Minibinder variants against a Burkholderia DUF7716 domain-containing protein

The binder covers a largely acidic surface of a DUF7716 domain-containing protein from Burkholderia, where helices and neighbouring loops present aspartates and glutamates alongside a few nonpolar side chains. The target sequence may be a single domain of that protein.

Target: MSTLTTTTASLKHILEHPGDFSGWLCLPPMPWTLDTDGVFTEDANDANDPETDTPPATAPQPGWRVTLSSATIEDIVINAHDQVDEPSVAQLFDAFVFYVDNEEFILL

Starting minibinder, 73 residues: SLRELKEDIRELYVILREAERESGDARIRALLEFYEAAMRAGASEFVLRRIYAEFQKAYYRLARLERDRRRRQ

Predicted starting complex, target first:
């Protein structure tokens, strides 16, 4: 069975279900919104790495960028829940964008 | 406040040091050594905030690995 899959989902869906994905999220050029669709892609070199902390060398499409691993996105969402009991999807989006820009967890 | 930042870093330091002792994780060890050297050198608030960000990232990675271990059992 092939393990080479790409998964397309909106940022809203990704942030609401961060544990459902694997690989690295690739996004089209900014600006982004909750309706922006991204593609998770998995580098074959990372297939046996339990932490998947090595990004792919390039995005699958011209102009797109590799952003964050699914593991990092999950950490962002968990950190947001550690700060605020019921963070809104807008707060999760802000946390995601902040982390992309700064490689740090946002202060909510 | 700077005092609160230092306290938060120390809490994570204890957790990360224990994890490093148990696993031998070289990435955690390098991070802890960097912190220790920075504290000896009188690290600025700017440097401490960067260390805190790295400690947080390591902490959430550890929490994820432990969660995954429990699922396998």
């Amino acid at each position: 069975m092939s393990t080479l899959t790409t998964t397309t989902a909106s940022l809203k869906h990704i942030l609401e279900h961060p544990g459902d994905f694997s690989g690295w999220l690739c996004l089209p050029p900014m600006p982004w919104t909750l309706d922006t669709d991204g593609v998770f892609t998995e580098d074959a070199n990372d297939a046996n790495d339990p932490e998947t902390d090595t990004p792919p060398a390039t995005a699958p499409q011209p102009g797109w960028r590799v952003t964050l691993s699914s593991a990092t996105i999950e950490d962002i969402v968990i950190n947001a829940h550690d700060q605020v009991d019921e963070p809104s999807v807008a707060q999760l989006f802000d946390a995601f964008v902040f982390y992309v820009d700064n490689e740090e967890f946002i202060l909510l | 406040s700077l005092r609160e930042l230092k306290e938060d870093i120390r809490e994570l330091y204890v957790i990360l040091r224990e994890a490093e002792r148990e696993s031998g994780d070289a990435r955690i060890r390098a991070l802890l050594e960097f912190y220790e050297a920075a504290m000896r050198a009188g690290a600025s608030e700017f440097v401490l905030r960067r260390i805190y960000a790295e400690f947080q990232k390591a902490y959430y990675r550890l929490a994820r690995l432990e969660r995954d271990r429990r699922r396998r059992q």

The binder meets this surface mainly through its third helix. All structures and binding effects here are computed, not measured, and may be mistaken. Each round makes replacements in the reference, meaning the best binder design so far, and is judged against it.

Round 1. As long as methionine in place of Arg27, tyrosine in place of Lys57 and tryptophan in place of Tyr60 are included together, the binder is predicted to fall far short of the reference. Arg27, on helix 2, originally forms a salt bridge with target Asp53. On helix 3, Lys57 hydrogen-bonds to the backbone of target Glu103, while Tyr60 lies against target Asp75, Ile78, Asn79 and Phe105 and hydrogen-bonds to target Asn79 and Asp82. The variant cannot be placed reliably, and no single replacement can be blamed.

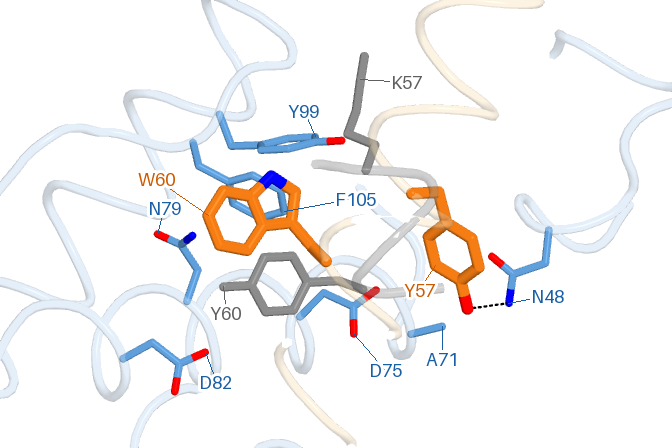
Tryptophan in place of Tyr60 and tyrosine in place of Lys57, old side chains gray and new ones orange, with target residues including Asp75, Asn79, Asp82, Tyr99 and Phe105 in blue. Each close-up shows one of several predicted models, with close polar atoms joined by dashes; the text counts only contacts that most of the models share.

Round 2. As far as binding the target goes, glutamine in place of Arg67 is predicted to be severely detrimental. This helix 3 arginine only grazes target Glu74 and Ile78, yet the variant has no dependable bound arrangement. Such light contacts do not explain the loss, though positive charge near an acidic surface may matter.

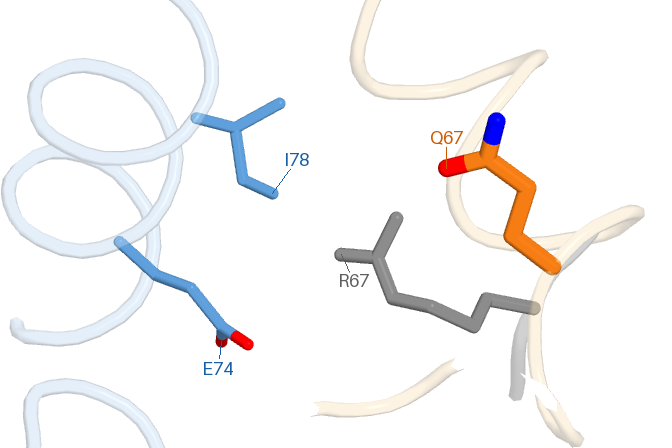
Glutamine in place of Arg67, with target Glu74 and Ile78.

Round 3. The variant with lysine in place of Arg61 looks, in the prediction, like a better binder than the reference. The helix 3 arginine forms a salt bridge with target Glu51, whereas lysine merely brushes target Asp75. The positive charge is preserved, but the contacts do not account for the gain. This variant becomes the reference.

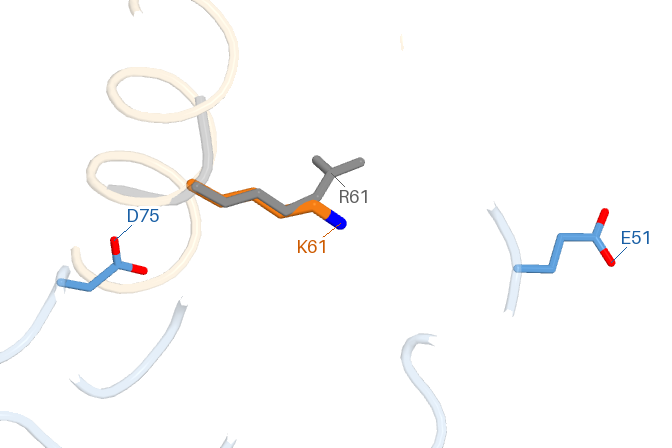
Lysine in place of Arg61, with target Glu51 and Asp75.

Round 4. As long as phenylalanine stands in place of Tyr60, the binder is expected to underperform the reference by a wide margin. The ring still rests on target Asp75, Ile78, Asn79 and Phe105, but the hydrogen bonds to target Asn79 and Asp82 disappear. Only the hydroxyl is removed, which suggests that these bonds supply much of the tyrosine's value.

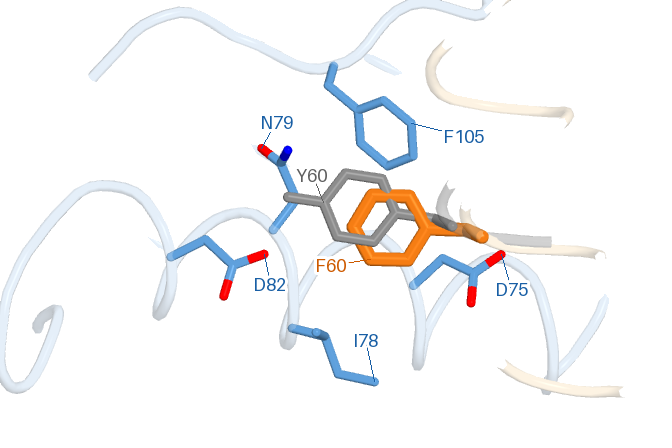
Phenylalanine in place of Tyr60, with target Asp75, Ile78, Asn79, Asp82 and Phe105.

Round 5. For predicted binding, serine in place of Tyr60 is strongly detrimental. No trustworthy complex emerges. Serine has a hydroxyl, but is probably too short to reach the tyrosine's hydrogen-bond partners or to cover target Ile78 and Phe105.

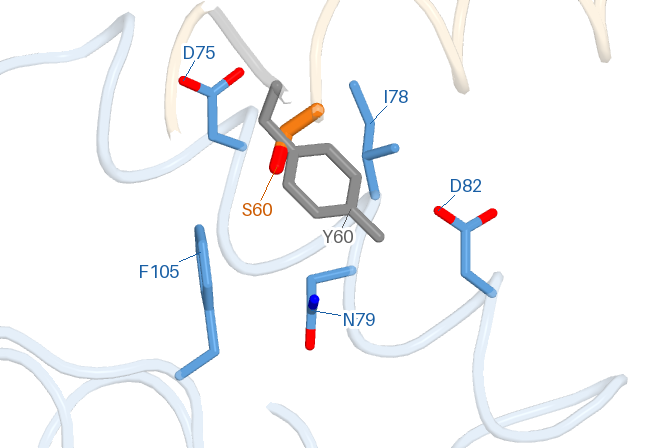
Serine in place of Tyr60, with target Asp75, Ile78, Asn79, Asp82 and Phe105.

Round 6. The variant with alanine in place of Tyr60 is modelled as a far worse binder than the reference. Its position on the target is uncertain. A methyl group offers neither the ring's broad surface nor its polar tip, so both packing and hydrogen bonding are presumably forfeited.

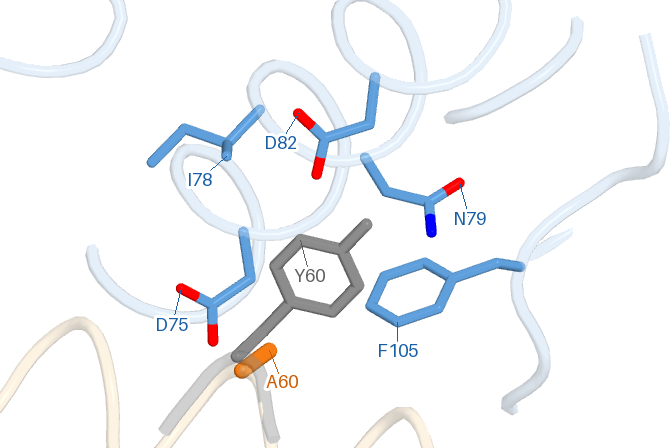
Alanine in place of Tyr60, with target Asp75, Ile78, Asn79, Asp82 and Phe105.

Round 7. With tyrosine in place of Arg50, the binder is predicted to track the reference closely. The salt bridge from this helix 3 position to target Glu104 goes, and tyrosine finds no lasting partner. That bridge therefore seems dispensable, as exposed ion pairs often are. The reference keeps Arg50.

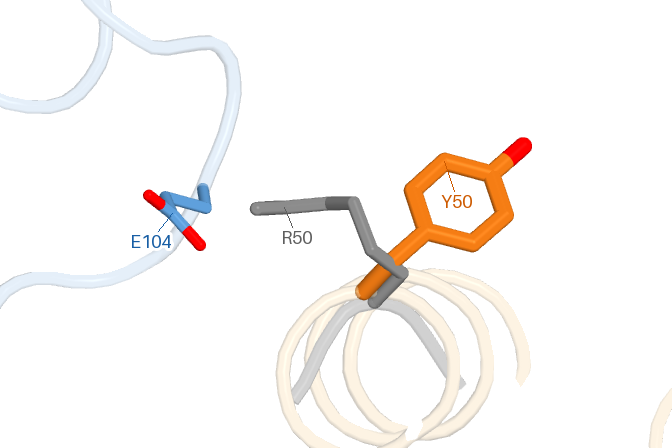
Tyrosine in place of Arg50, with target Glu104.

Round 8. As far as computed binding goes, tyrosine in place of Ala53, isoleucine in place of Gln56 and histidine in place of Lys61 are together highly detrimental. In the reference, these helix 3 residues respectively sit against target Glu104, lean on target Phe105 and skim target Asp75. The variant has no reliable placement. Crowding at binder position 53 or reduced charge at 61 could contribute, but the effects are not separated.

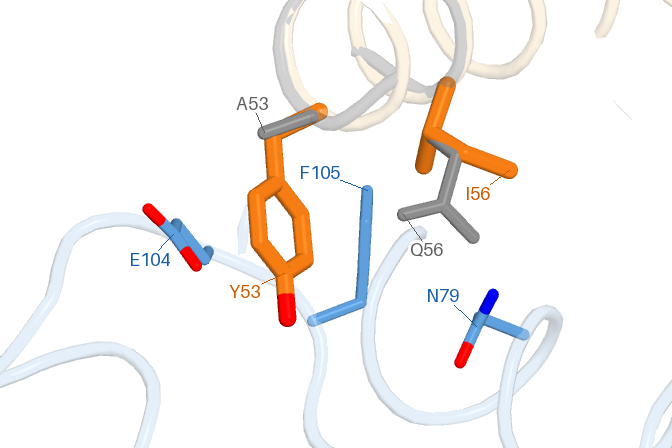
Tyrosine in place of Ala53 and isoleucine in place of Gln56, overlaid on the reference pose, with target Asn79, Glu104 and Phe105.

Round 9. The variant with glutamate in place of Tyr60 looks, by computation, like a much worse binder than the reference. No bound geometry can be assigned with confidence. Glutamate removes the aromatic ring and would bring negative charge close to target Asp75 and Asp82, where repulsion is likely.

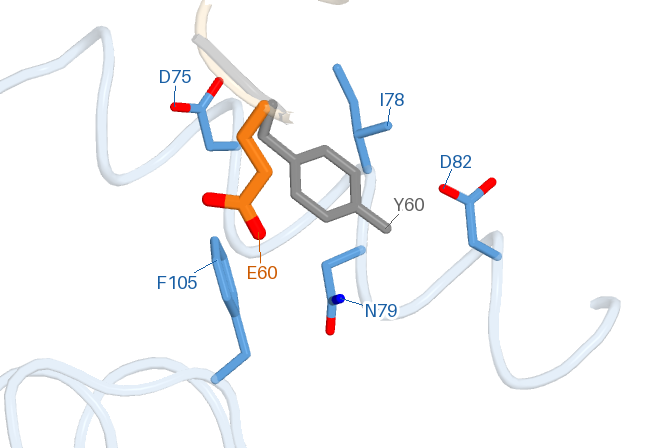
Glutamate in place of Tyr60, overlaid on the reference pose, with target Asp75, Ile78, Asn79, Asp82 and Phe105.

Round 10. As long as it carries glutamate in place of Asp8, leucine in place of Phe55 and methionine in place of Arg67, the binder is predicted to lag far behind the reference. Neither Asp8 on helix 1 nor Phe55 on helix 3 touches the target consistently, and the variant's docking is unresolved. Losing Arg67 near target Glu74 echoes round 2, although the other replacements might disturb the binder's own fold.

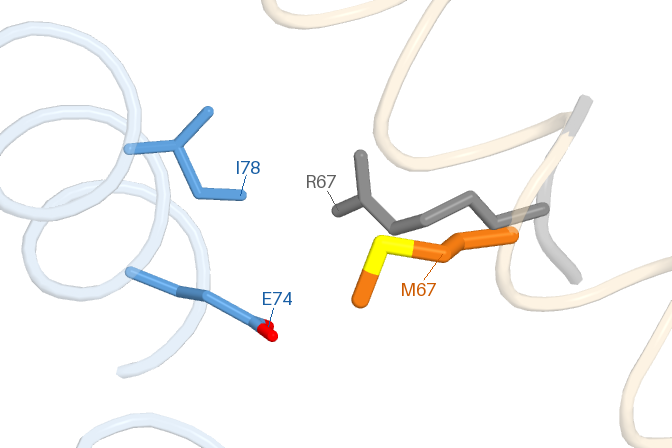
Methionine in place of Arg67, overlaid on the reference pose, with target Glu74 and Ile78.

Round 11. In terms of modelled binding, histidine in place of Tyr60 is very detrimental. Histidine keeps the packing on target Asp75, Asn79 and Phe105 and the hydrogen bond to Asn79, but loses target Ile78 and Asp82. The smaller ring apparently cannot span the site.

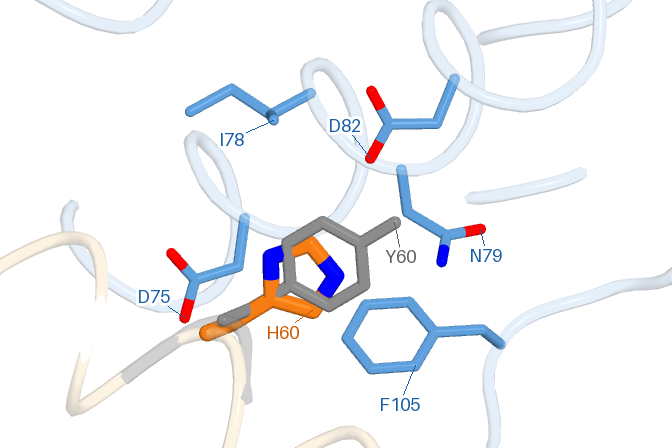
Histidine in place of Tyr60, with target Asp75, Ile78, Asn79, Asp82 and Phe105.

Round 12. The variant with arginine in place of Ala63 is predicted to be a better binder than the reference. Alanine at this helix 3 position has no persistent target contact, while arginine reaches target Asp82 to form a salt bridge. Binder Tyr60 now also packs against that aspartate, and binder Arg67 gains a salt bridge with target Glu74. The added ion pair plausibly helps settle this end of the helix. Arg63 joins Lys61 in the new reference.

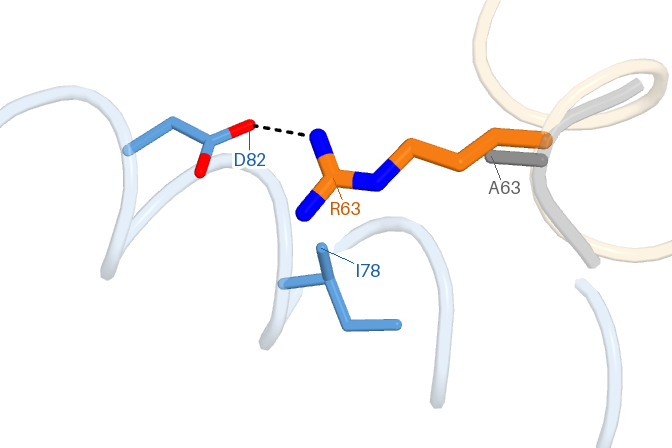
Arginine in place of Ala63, with target Ile78 and Asp82.

Round 13. As long as leucine in place of Ile9, lysine in place of Arg50 and arginine in place of Lys61 are all included, the binder is expected to outbind the reference. Binder position 9, on helix 1, has no steady target partner before or after, and position 50 keeps its salt bridge with target Glu104. Lys61, which pairs with target Asp53 in the current reference, gives way to an arginine paired with target Glu51. This reverses round 3 in a different background, and no replacement can be credited individually. All three carry forward.

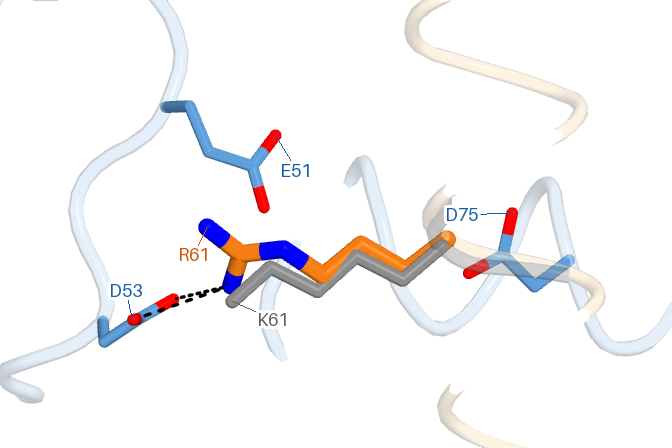
Arginine in place of Lys61, with target Glu51, Asp53 and Asp75.

Round 14. As far as binding the target goes, alanine in place of Arg61 is predicted to be detrimental. The salt bridge with target Glu51 yields to a faint touch on target Asp75. Packing also lapses between binder Lys57 and target Tyr99, and between binder Tyr60 and target Asp82. Since lysine fares well without the same bridge in round 3, the likelier cause is the loss of a long, positive side chain.

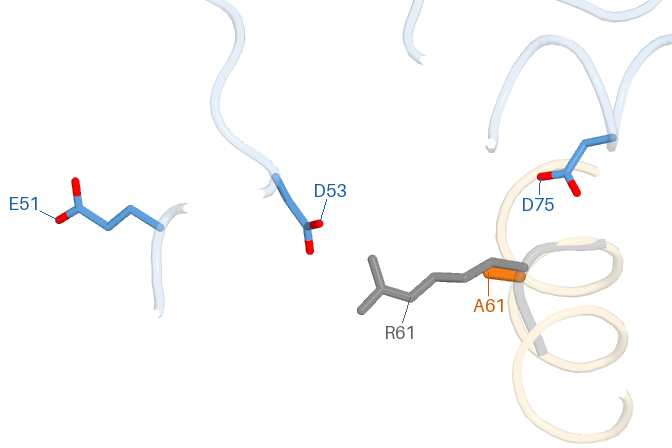
Alanine in place of Arg61, with target Glu51, Asp53 and Asp75.

Round 15. The variant with histidine in place of Tyr60, now on the updated reference, looks like a far worse binder in the model. Histidine contacts target Asp75, Ile78, Asn79 and Phe105 and retains the hydrogen bond to Asn79, but neither packs against nor bonds to target Asp82. Read alongside rounds 4 and 11, this points to the importance of reaching that aspartate.

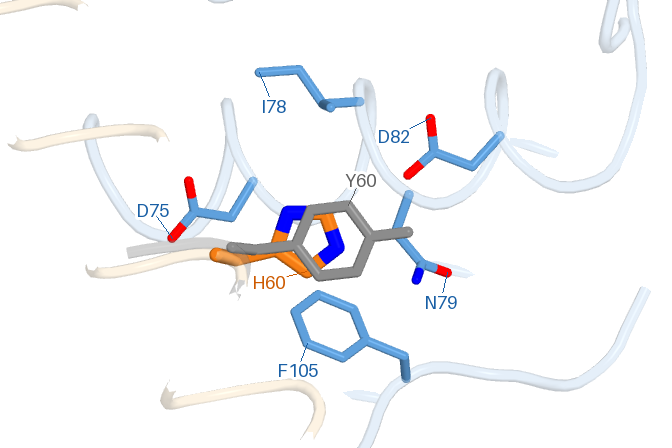
Histidine in place of Tyr60, with target Asp75, Ile78, Asn79, Asp82 and Phe105.

Round 16. With glycine in place of Ala53, the binder is predicted to underperform the reference. The methyl group resting on target Glu104 is gone, and binder Lys57 loses its packing against target Tyr99. Both the missing contacts and glycine's tendency to loosen helices may contribute.

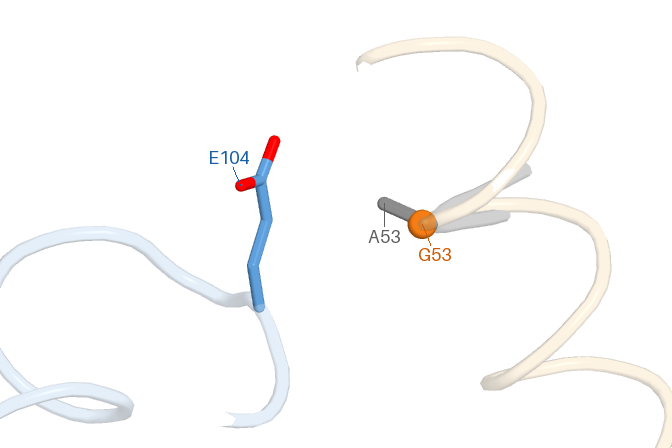
Glycine in place of Ala53, with target Glu104.

Round 17. For computed binding, the combination of serine in place of Asp25, arginine in place of Ala26 and alanine in place of Arg61 is detrimental. Binder positions 25, in a loop, and 26, on helix 2, make no sustained target contact in either design. Ala61 again gives up the bridge to target Glu51 and only grazes target Asp75. Round 14 suggests that this replacement alone could explain the decline.

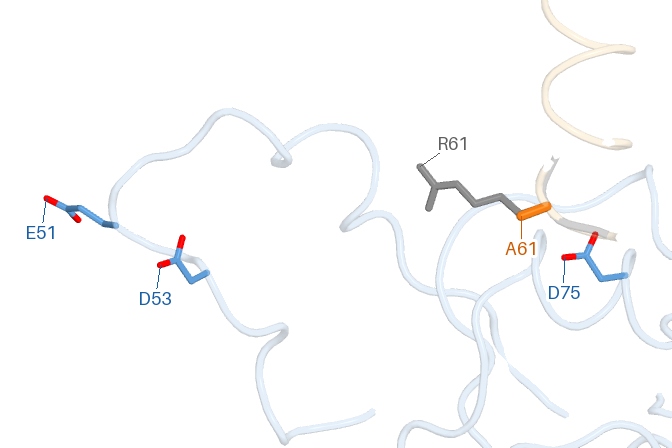
Alanine in place of Arg61, with target Glu51, Asp53 and Asp75.

The best design overall is the round 13 variant, which differs from the start by Leu9, Lys50 and Arg63. It is predicted to bind far better than the start, and its interface is modelled with confidence.

Final design: SLRELKEDLRELYVILREAERESGDARIRALLEFYEAAMRAGASEFVLRKIYAEFQKAYYRLRRLERDRRRRQ

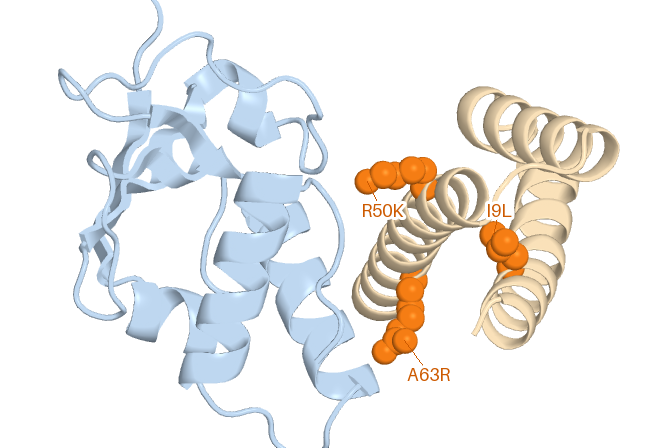
The whole final complex, with the target pale blue, the binder pale orange and side chains that differ from the start as orange spheres.

Against this target, the predictions favor a helix bearing a tyrosine surrounded by positive side chains. Binder Tyr60 lays its ring against target Asp75, Ile78 and Phe105 and hydrogen-bonds to target Asn79 and Asp82, and no substitute tried comes close. Around it, binder Arg61, Arg63 and Arg67 pair with target Glu51, Asp82 and Glu74 respectively, with lysine also serving at position 61. Binder Arg27 and Arg64 bridge to target Asp53 and Asp75, and binder Gln56 and Lys57 cover target Phe105, though none of these four is tested alone. Alanine suits binder position 53, while position 50 tolerates losing its salt bridge.

The predictions argue against removing the hydroxyl or ring of binder Tyr60, placing an acid there, stripping the positive side chain from position 61 or 67, and putting glycine at position 53.